The chemical problem at this site on bacterial molybdopterin adenylyltransferase was to bind a surface that mixes many carboxylates with a few basic side chains, exposed backbone and a small nonpolar patch. All structures and outcomes described here were predicted by computation, and none was checked by experiment.

Target sequence: MSQREKISIALLVLSDRVSRGERTDGVEERIEAFLKETGHEFDRVEVIPDEKELITEKLIEWADSGLFDLLLTSGGTGVSPRDVTPEATKPALDREIPGIPEAMRAESLKITDRAVLSRGFAGIRKETMIVNLPGSPKAAVENLAVVFNALIHGIAKAKGDPSDCDPASAKAGS

Starting 66-residue minibinder: QKFTYDELKRMEAPVSARIVELEAILREINAAGDGALEPERQRLIATIQALVREEYRYEKMIKAAA

Backbone model:
């Protein structure tokens, strides 16, 4: 029962400046506080630079390992030339789930019209849900909170009892 | 805080080394794609996940000690 609600969560912080030690990352602490309130914690957190190929390779590596149910990225979703996270993420996805970034943008639009410029993706690779979050600590946790319960439910369904979704009980012709 | 930065690094090191070793084994199992290994694959994943969480807790304590 409660085992289906426990998931493994990793965070990939995407920042040239944080990776070079030129800035302290605030996203990890902010999201971790939110996760603790919901009974979750990070399993792994890494910081890497805003390099498209490196990001794609890491997402594939972590998703294909089987170790993580949820992969969050933070940063690189805006319109700057350095913002390559969406382009790095899309090749790693088997299936896109456009409703996730749509819901996050819709909520952010209540706060700022600049939310229309967010280019993040979300989707699934093998058994791992991948979600792009913005780079600011406040925006990252606000966006995650919008969709978090749906993410947990979707992950639990994917790892739970597939037999519950059997349509064999749909109407029979006789 | 109970432990120094250096003590925490020393305590973390064997956990990190074990993760590297077990992740290499997991990569071999994943690459083989042998369904008969699925129970062993799942046990290995659970073992690595526990170690990865332990490593993360050390990293947090190390950051606080720095």
């Amino acid at each position: 029962m409660s085992q289906r609600e426990k998931i493994s969560i990793a965070l990939l912080v995407l920042s040239d400046r944080v990776s070079r030690g030129e800035r302290t990352d605030g996203v990890e602490e902010r999201i971790e506080a939110f996760l603790k309130e919901t009974g979750h914690e990070f399993d792994r957190v890494e910081v890497i630079p805003d390099e498209k190929e490196l990001i794609t390779e890491k997402l594939i590596e972590w998703a294909d390992s089987g170790l993580f149910d949820l992969l969050l990225t933070s940063g690189g979703t805006g319109v700057s030339p350095r913002d390559v996270t969406p382009e790095a993420t899309k090749p790693a996805l088997d299936r896109e789930i456009p409703g996730i970034p749509e819901a996050m943008r819709a909520e952010s639009l209540k706060i700022t019209d600049r939310a229309v410029l967010s280019r993040g993706f979300a989707g699934i690779r093998k058994e791992t849900m991948i979600v792009n979050l913005p780079g600011s600590p406040k925006a990252a946790v606000e966006n995650l909170a919008v969709v978090f319960n749906a993410l947990i439910h979707g992950i639990a369904k994917a790892k739970g009892d597939p037999s519950d979704c059997d349509p064999a009980s749909a109407k029979a012709g006789s | 805080q109970k432990f120094t930065y250096d003590e925490l690094k020393r305590m973390e090191a064997p956990v990190s080394a074990r993760i590297v070793e077990l992740e290499a084994i997991l990569r071999e199992i994943n690459a083989a794609g042998d369904g008969a290994l699925e129970p062993e694959r799942q046990r290995l994943i659970a073992t690595i996940q526990a170690l990865v969480r332990e490593e993360y807790r050390y990293e947090k304590m190390i950051k606080a000690a720095a």

Initially, binder L26, I45 and I48 gathered around target L67, while binder R53, K60 and K63 paired with target acids. Each design made changes to the binder and was compared with the reference, the best design up to that point.

The E12K and K63R variant was assessed first, and its predicted binding was stronger than that of the starting reference. Binder position 12 made no steady contact before or after, while R63 kept the salt bridge that lysine had made with target E28. Added positive charge or arginine's broader hydrogen bonding may have helped, but neither change was isolated. Both were carried forward.

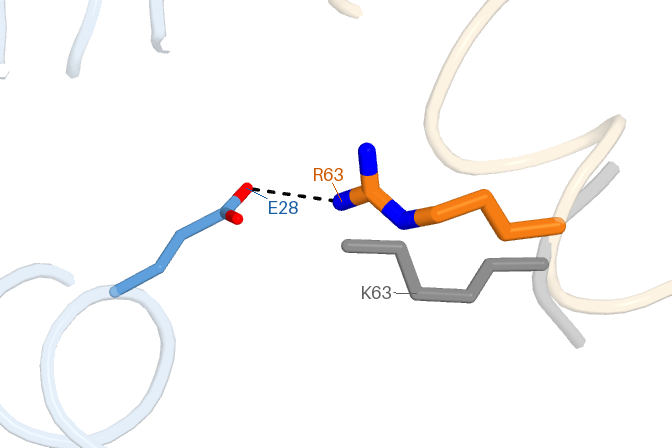
Binder K63R beside target E28, with the old side chain gray, the new one orange and target residues blue. Here and below, any dashes link polar atoms that lie close in one sampled model; some don't hold up in repeat predictions, and the text doesn't count them.

For binder E28R, predicted binding was steady. Neither side chain made a lasting contact from this first-helix position, suggesting that extra positive charge is not useful everywhere. The change was not kept.

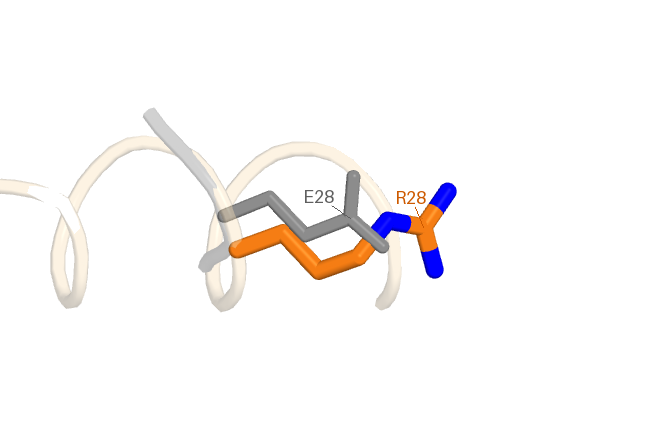
Binder E28R, with no target residue near enough to draw.

Next I19D was examined, and modelled binding was greatly diminished. Binder I19 had only grazed target R44; aspartate made no steady contact, and binder Y56 lost its hydrogen bond to target E32. These small differences hardly explained the result, although a charge replacing a nonpolar residue may have disturbed helix packing.

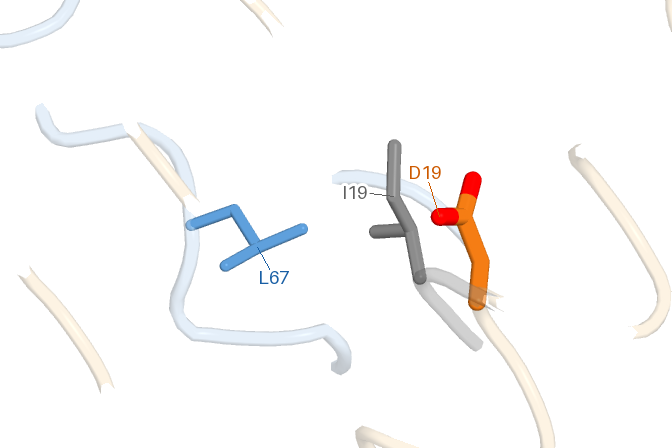
I19D near target L67, with the old binder overlaid on the new pose.

With V52W, the predicted binding was much weakened relative to the reference. Valine on the second helix had rested against target D43 and R44, whereas the tryptophan design could not be placed reliably. The indole was probably too bulky for this space.

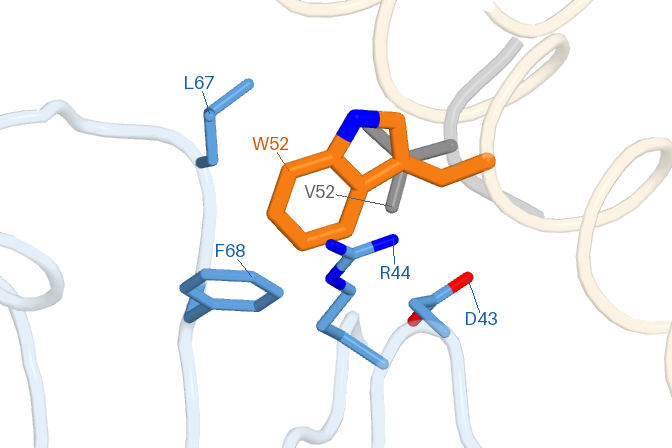
V52W with target D43, R44, L67 and F68.

The variant carrying R57Y and R63V was predicted to bind far more weakly than the reference. The arginines had formed salt bridges with target E41 and E28, respectively, and neither replacement held a contact. Binder K60 also stopped packing against target E32. Losing two charge pairs was a plausible cause, though their shares could not be separated.

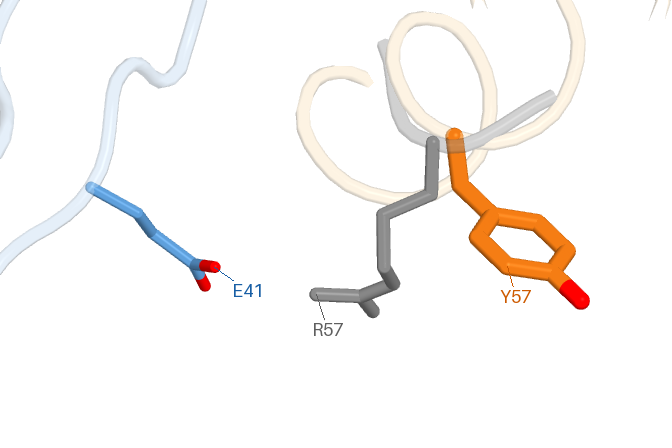
R57Y beside target E41.

For N30Y with I48M, computed binding was level with the reference, which was retained. Tyrosine gave up binder N30's hydrogen bonds to the backbone of target D64 and S65, while methionine preserved position 48's contact with target L67. Binder L26 left L67, but binder V52 and Y56 gained packing against target F68 and R44, respectively. Gains and losses may have cancelled.

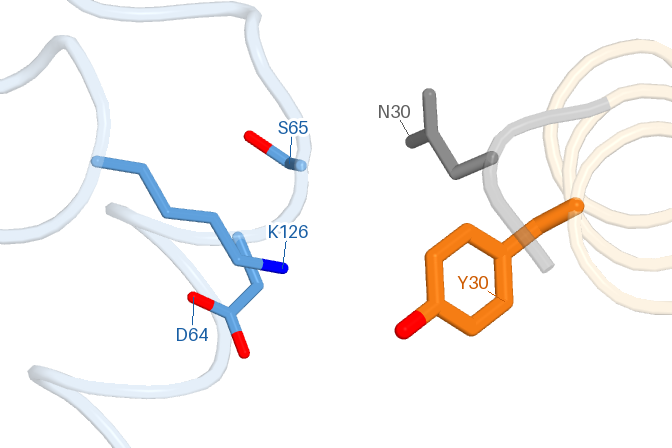
N30Y with target D64, S65 and K126.

When R53V was examined, predicted binding was sharply diminished. Despite lying near the like charge of target K6, binder R53 had packed against K6, E41 and D43 and formed salt bridges with both acids. Valine, short and neutral, reached only D43, and binder K60 again lost its packing on target E32.

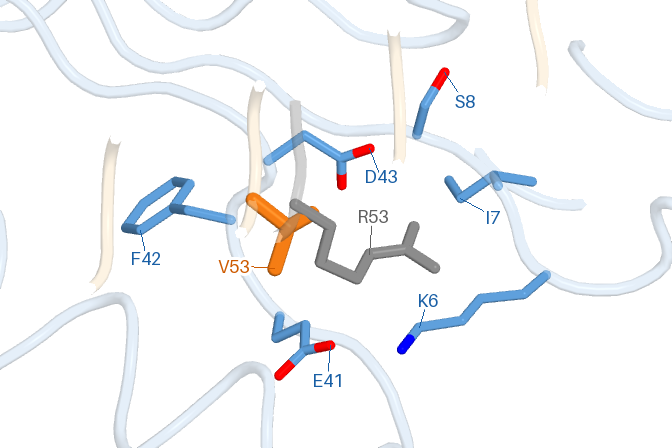
R53V with target K6, E41, D43 and their neighbors.

With R53F and E55D together, modelled binding was greatly weakened. Phenylalanine lay against target E41 but could replace neither salt bridge, and binder position 55 had no steady contact in either form. Binder Y56 lost packing on target E28, and binder R57 its bridge to E41. Position 53 was the likelier cause, although E55D was never tried alone.

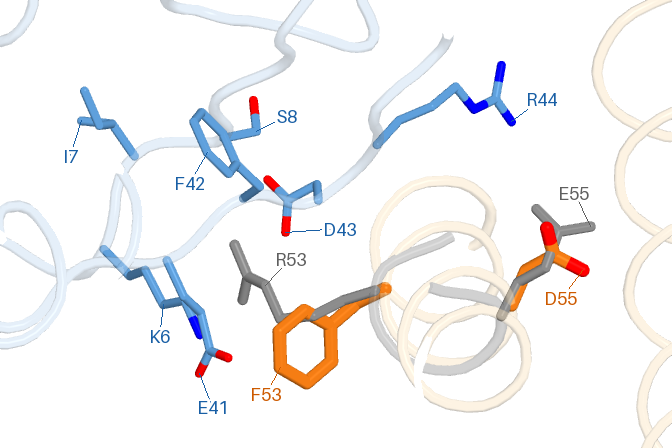
R53F and E55D with target K6, E41, D43, R44 and nearby residues.

The R53Y variant had far weaker predicted binding than the reference. Tyrosine packed against and hydrogen-bonded to target E41, but contact with D43 disappeared, as did binder R57's bridge to E41 and binder K60's packing on target E32. Together, the three replacements suggested that neither bulk nor a neutral hydrogen bond could stand in for positive charge here.

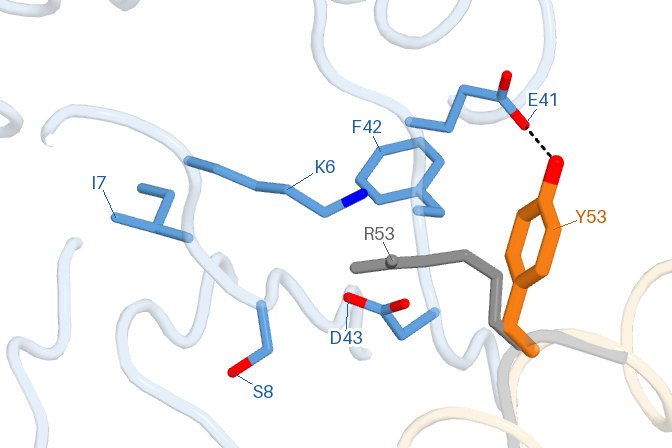
R53Y with target K6, E41, D43 and adjoining residues.

For R63Y, predicted binding was much lower. The salt bridge to target E28 gave way to glancing contact with target T24 and E29, and binder K60 no longer packed on target E32. This apparently left E28 without a positive partner.

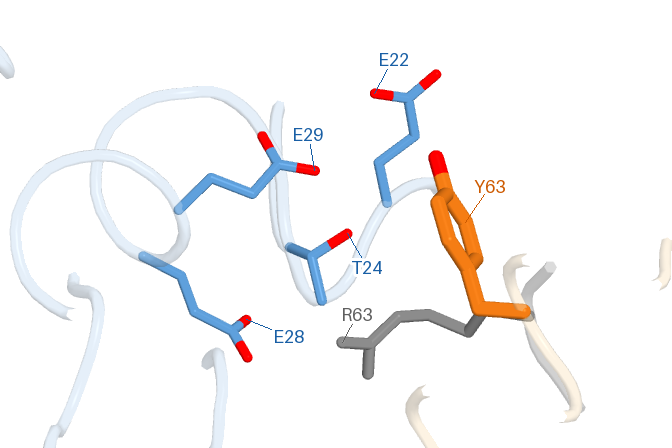
R63Y with target E22, T24, E28 and E29.

The change I45D strongly diminished computed binding. Binder I45 had packed against target G66, in the loop bearing L67, and the aspartate design yielded no trustworthy pose. Burying a carboxylate there would probably cost hydration with no charge partner in return.

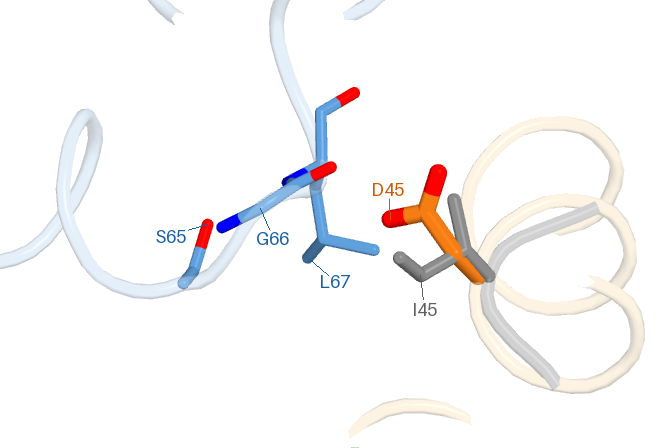
I45D near target S65, G66 and L67, with the variant overlaid on the earlier design's pose.

With E59K, predicted binding improved relative to the reference. Glutamate had made no steady contact, whereas lysine donated a hydrogen bond to the backbone of target V45. Reversing the charge near target E28 may also have relieved repulsion. This design became the reference.

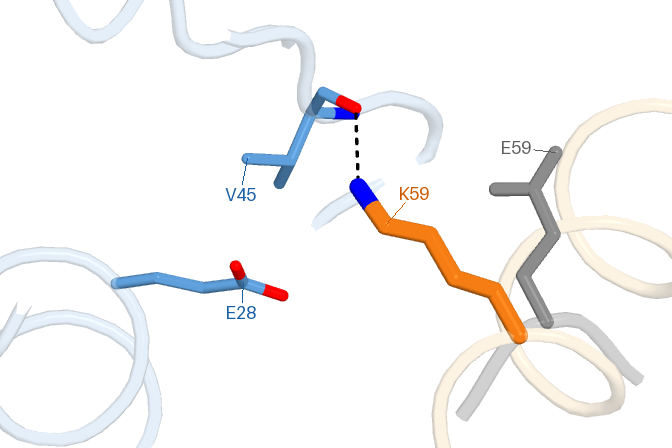
E59K with target E28 and V45.

The V52L variant was predicted to bind more strongly than that reference and replaced it. Leucine kept the contact with target D43 and exchanged target R44 for the nonpolar F68. Meanwhile, binder K59 moved from the target V45 backbone to a salt bridge with target E28. Given the tryptophan result, position 52 seemed to accommodate a modest increase in size but not a large one.

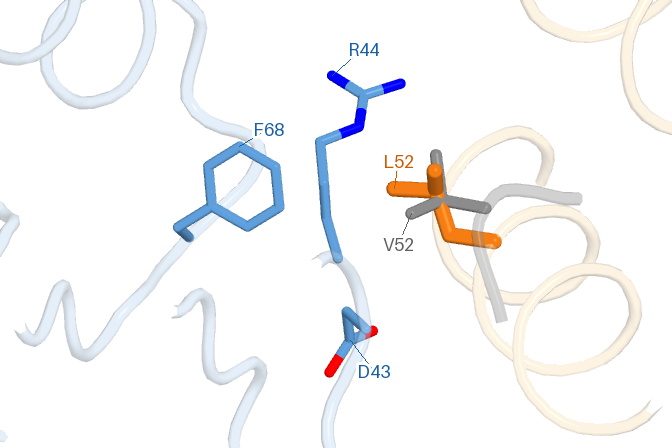
V52L with target D43, R44 and F68.

For E21D, modelled binding was unchanged, and the reference stayed. Shortening this first-helix side chain preserved its charge, and neither form engaged the target.

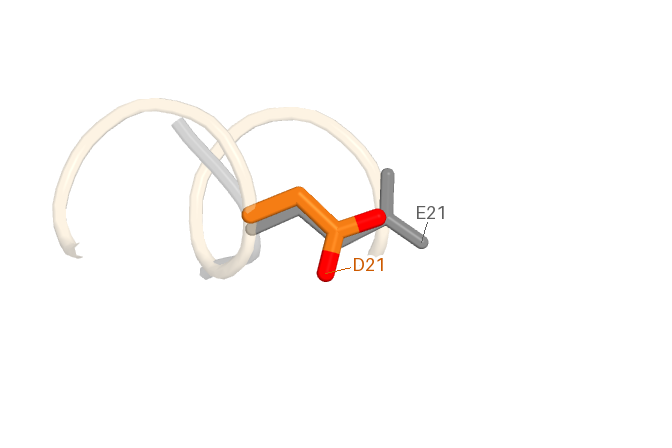
E21D, with no target residue within drawing range.

When Q49F was examined, predicted binding fell steeply. Binder Q49 had hydrogen-bonded to target S8 and the backbone of target L67. Phenylalanine packed against target K6, S8 and D43 but could supply neither bond, suggesting that polar pairing mattered more here than contact area.

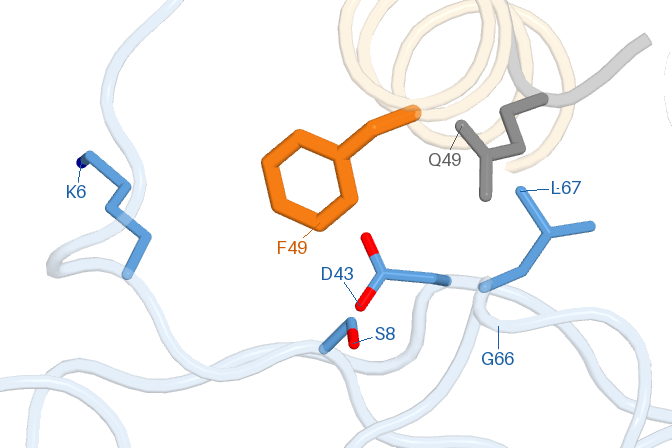
Q49F with target K6, S8, D43, G66 and L67.

With R41M and Q49F combined, computed binding was much weakened, and no dependable pose emerged. Binder R41 had only brushed target D64, S65 and G66. Since removing the hydrogen-bonding amide of Q49 had already been costly alone, the contribution of R41M remained uncertain.

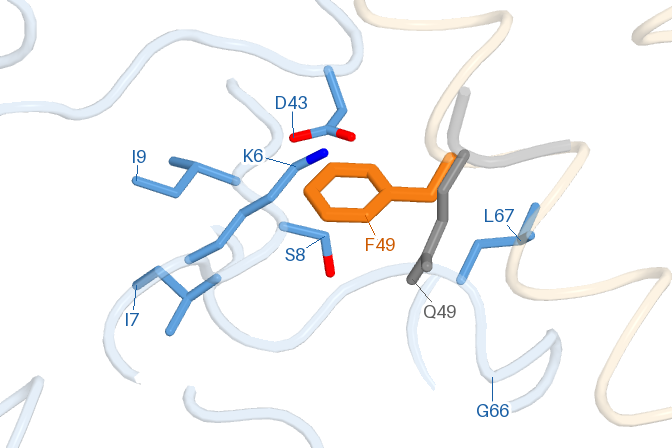
Q49F with target S8, L67 and surrounding residues, the variant overlaid on the earlier design's pose.

The R63Y variant was assessed again, and its predicted binding was now on par with that of the reference. As before, the bridge to target E28 was lost, and tyrosine merely skimmed target E29. This reference, however, contained K59 and L52, and K59's own bridge to E28 may have made R63 dispensable. The change was not adopted.

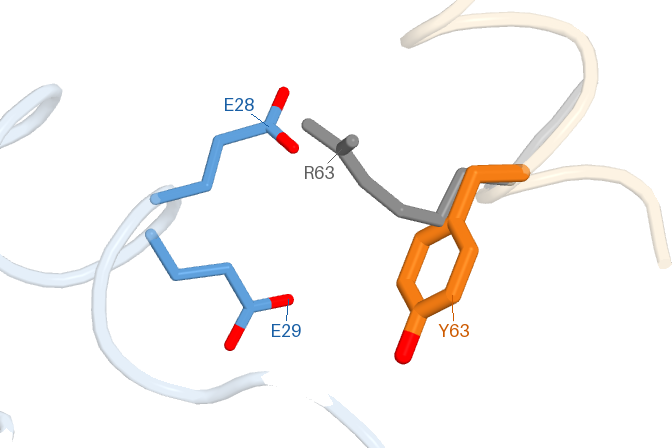
R63Y with target E28 and E29.

The best design overall carried E12K, V52L, E59K and K63R. It had a confidently modelled interface and far stronger predicted binding than the start.

Final sequence: QKFTYDELKRMKAPVSARIVELEAILREINAAGDGALEPERQRLIATIQALLREEYRYKKMIRAAA

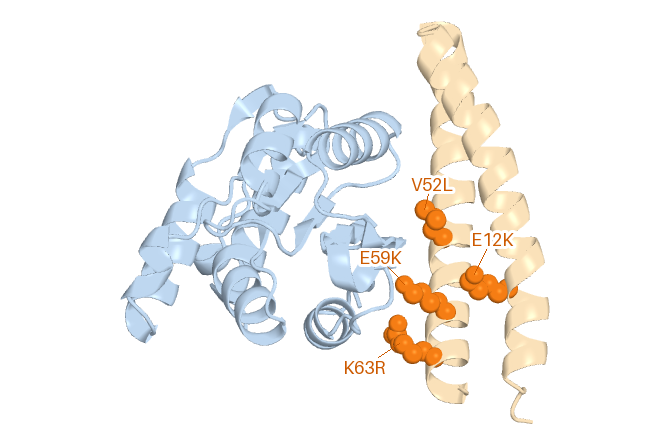
The final complex, with the target pale blue, the binder pale orange and side chains differing from the start as orange spheres.

The predictions favored a binder whose second helix presented positive side chains to the target's acids: R53 to D43, R57 to E41, K60 to E32, and K59 and R63 to E28, where one partner may suffice. They also favored a glutamine at binder position 49 to hydrogen-bond with target S8 and the L67 backbone, a nonpolar residue at 45 against the target G66–L67 loop, and a medium-sized aliphatic residue at 52 reaching target F68. Binder L26 and I48 completed the packing around L67. Binder Y56, lying against target E32, F42 and V45, and binder E23, paired with target R44, also contributed contacts but were never varied.

The changes to avoid, according to the predictions, were aspartate at binder positions 19 or 45, tryptophan at 52, phenylalanine at 49, neutral residues at 53, and any that left target E28 without a positive partner.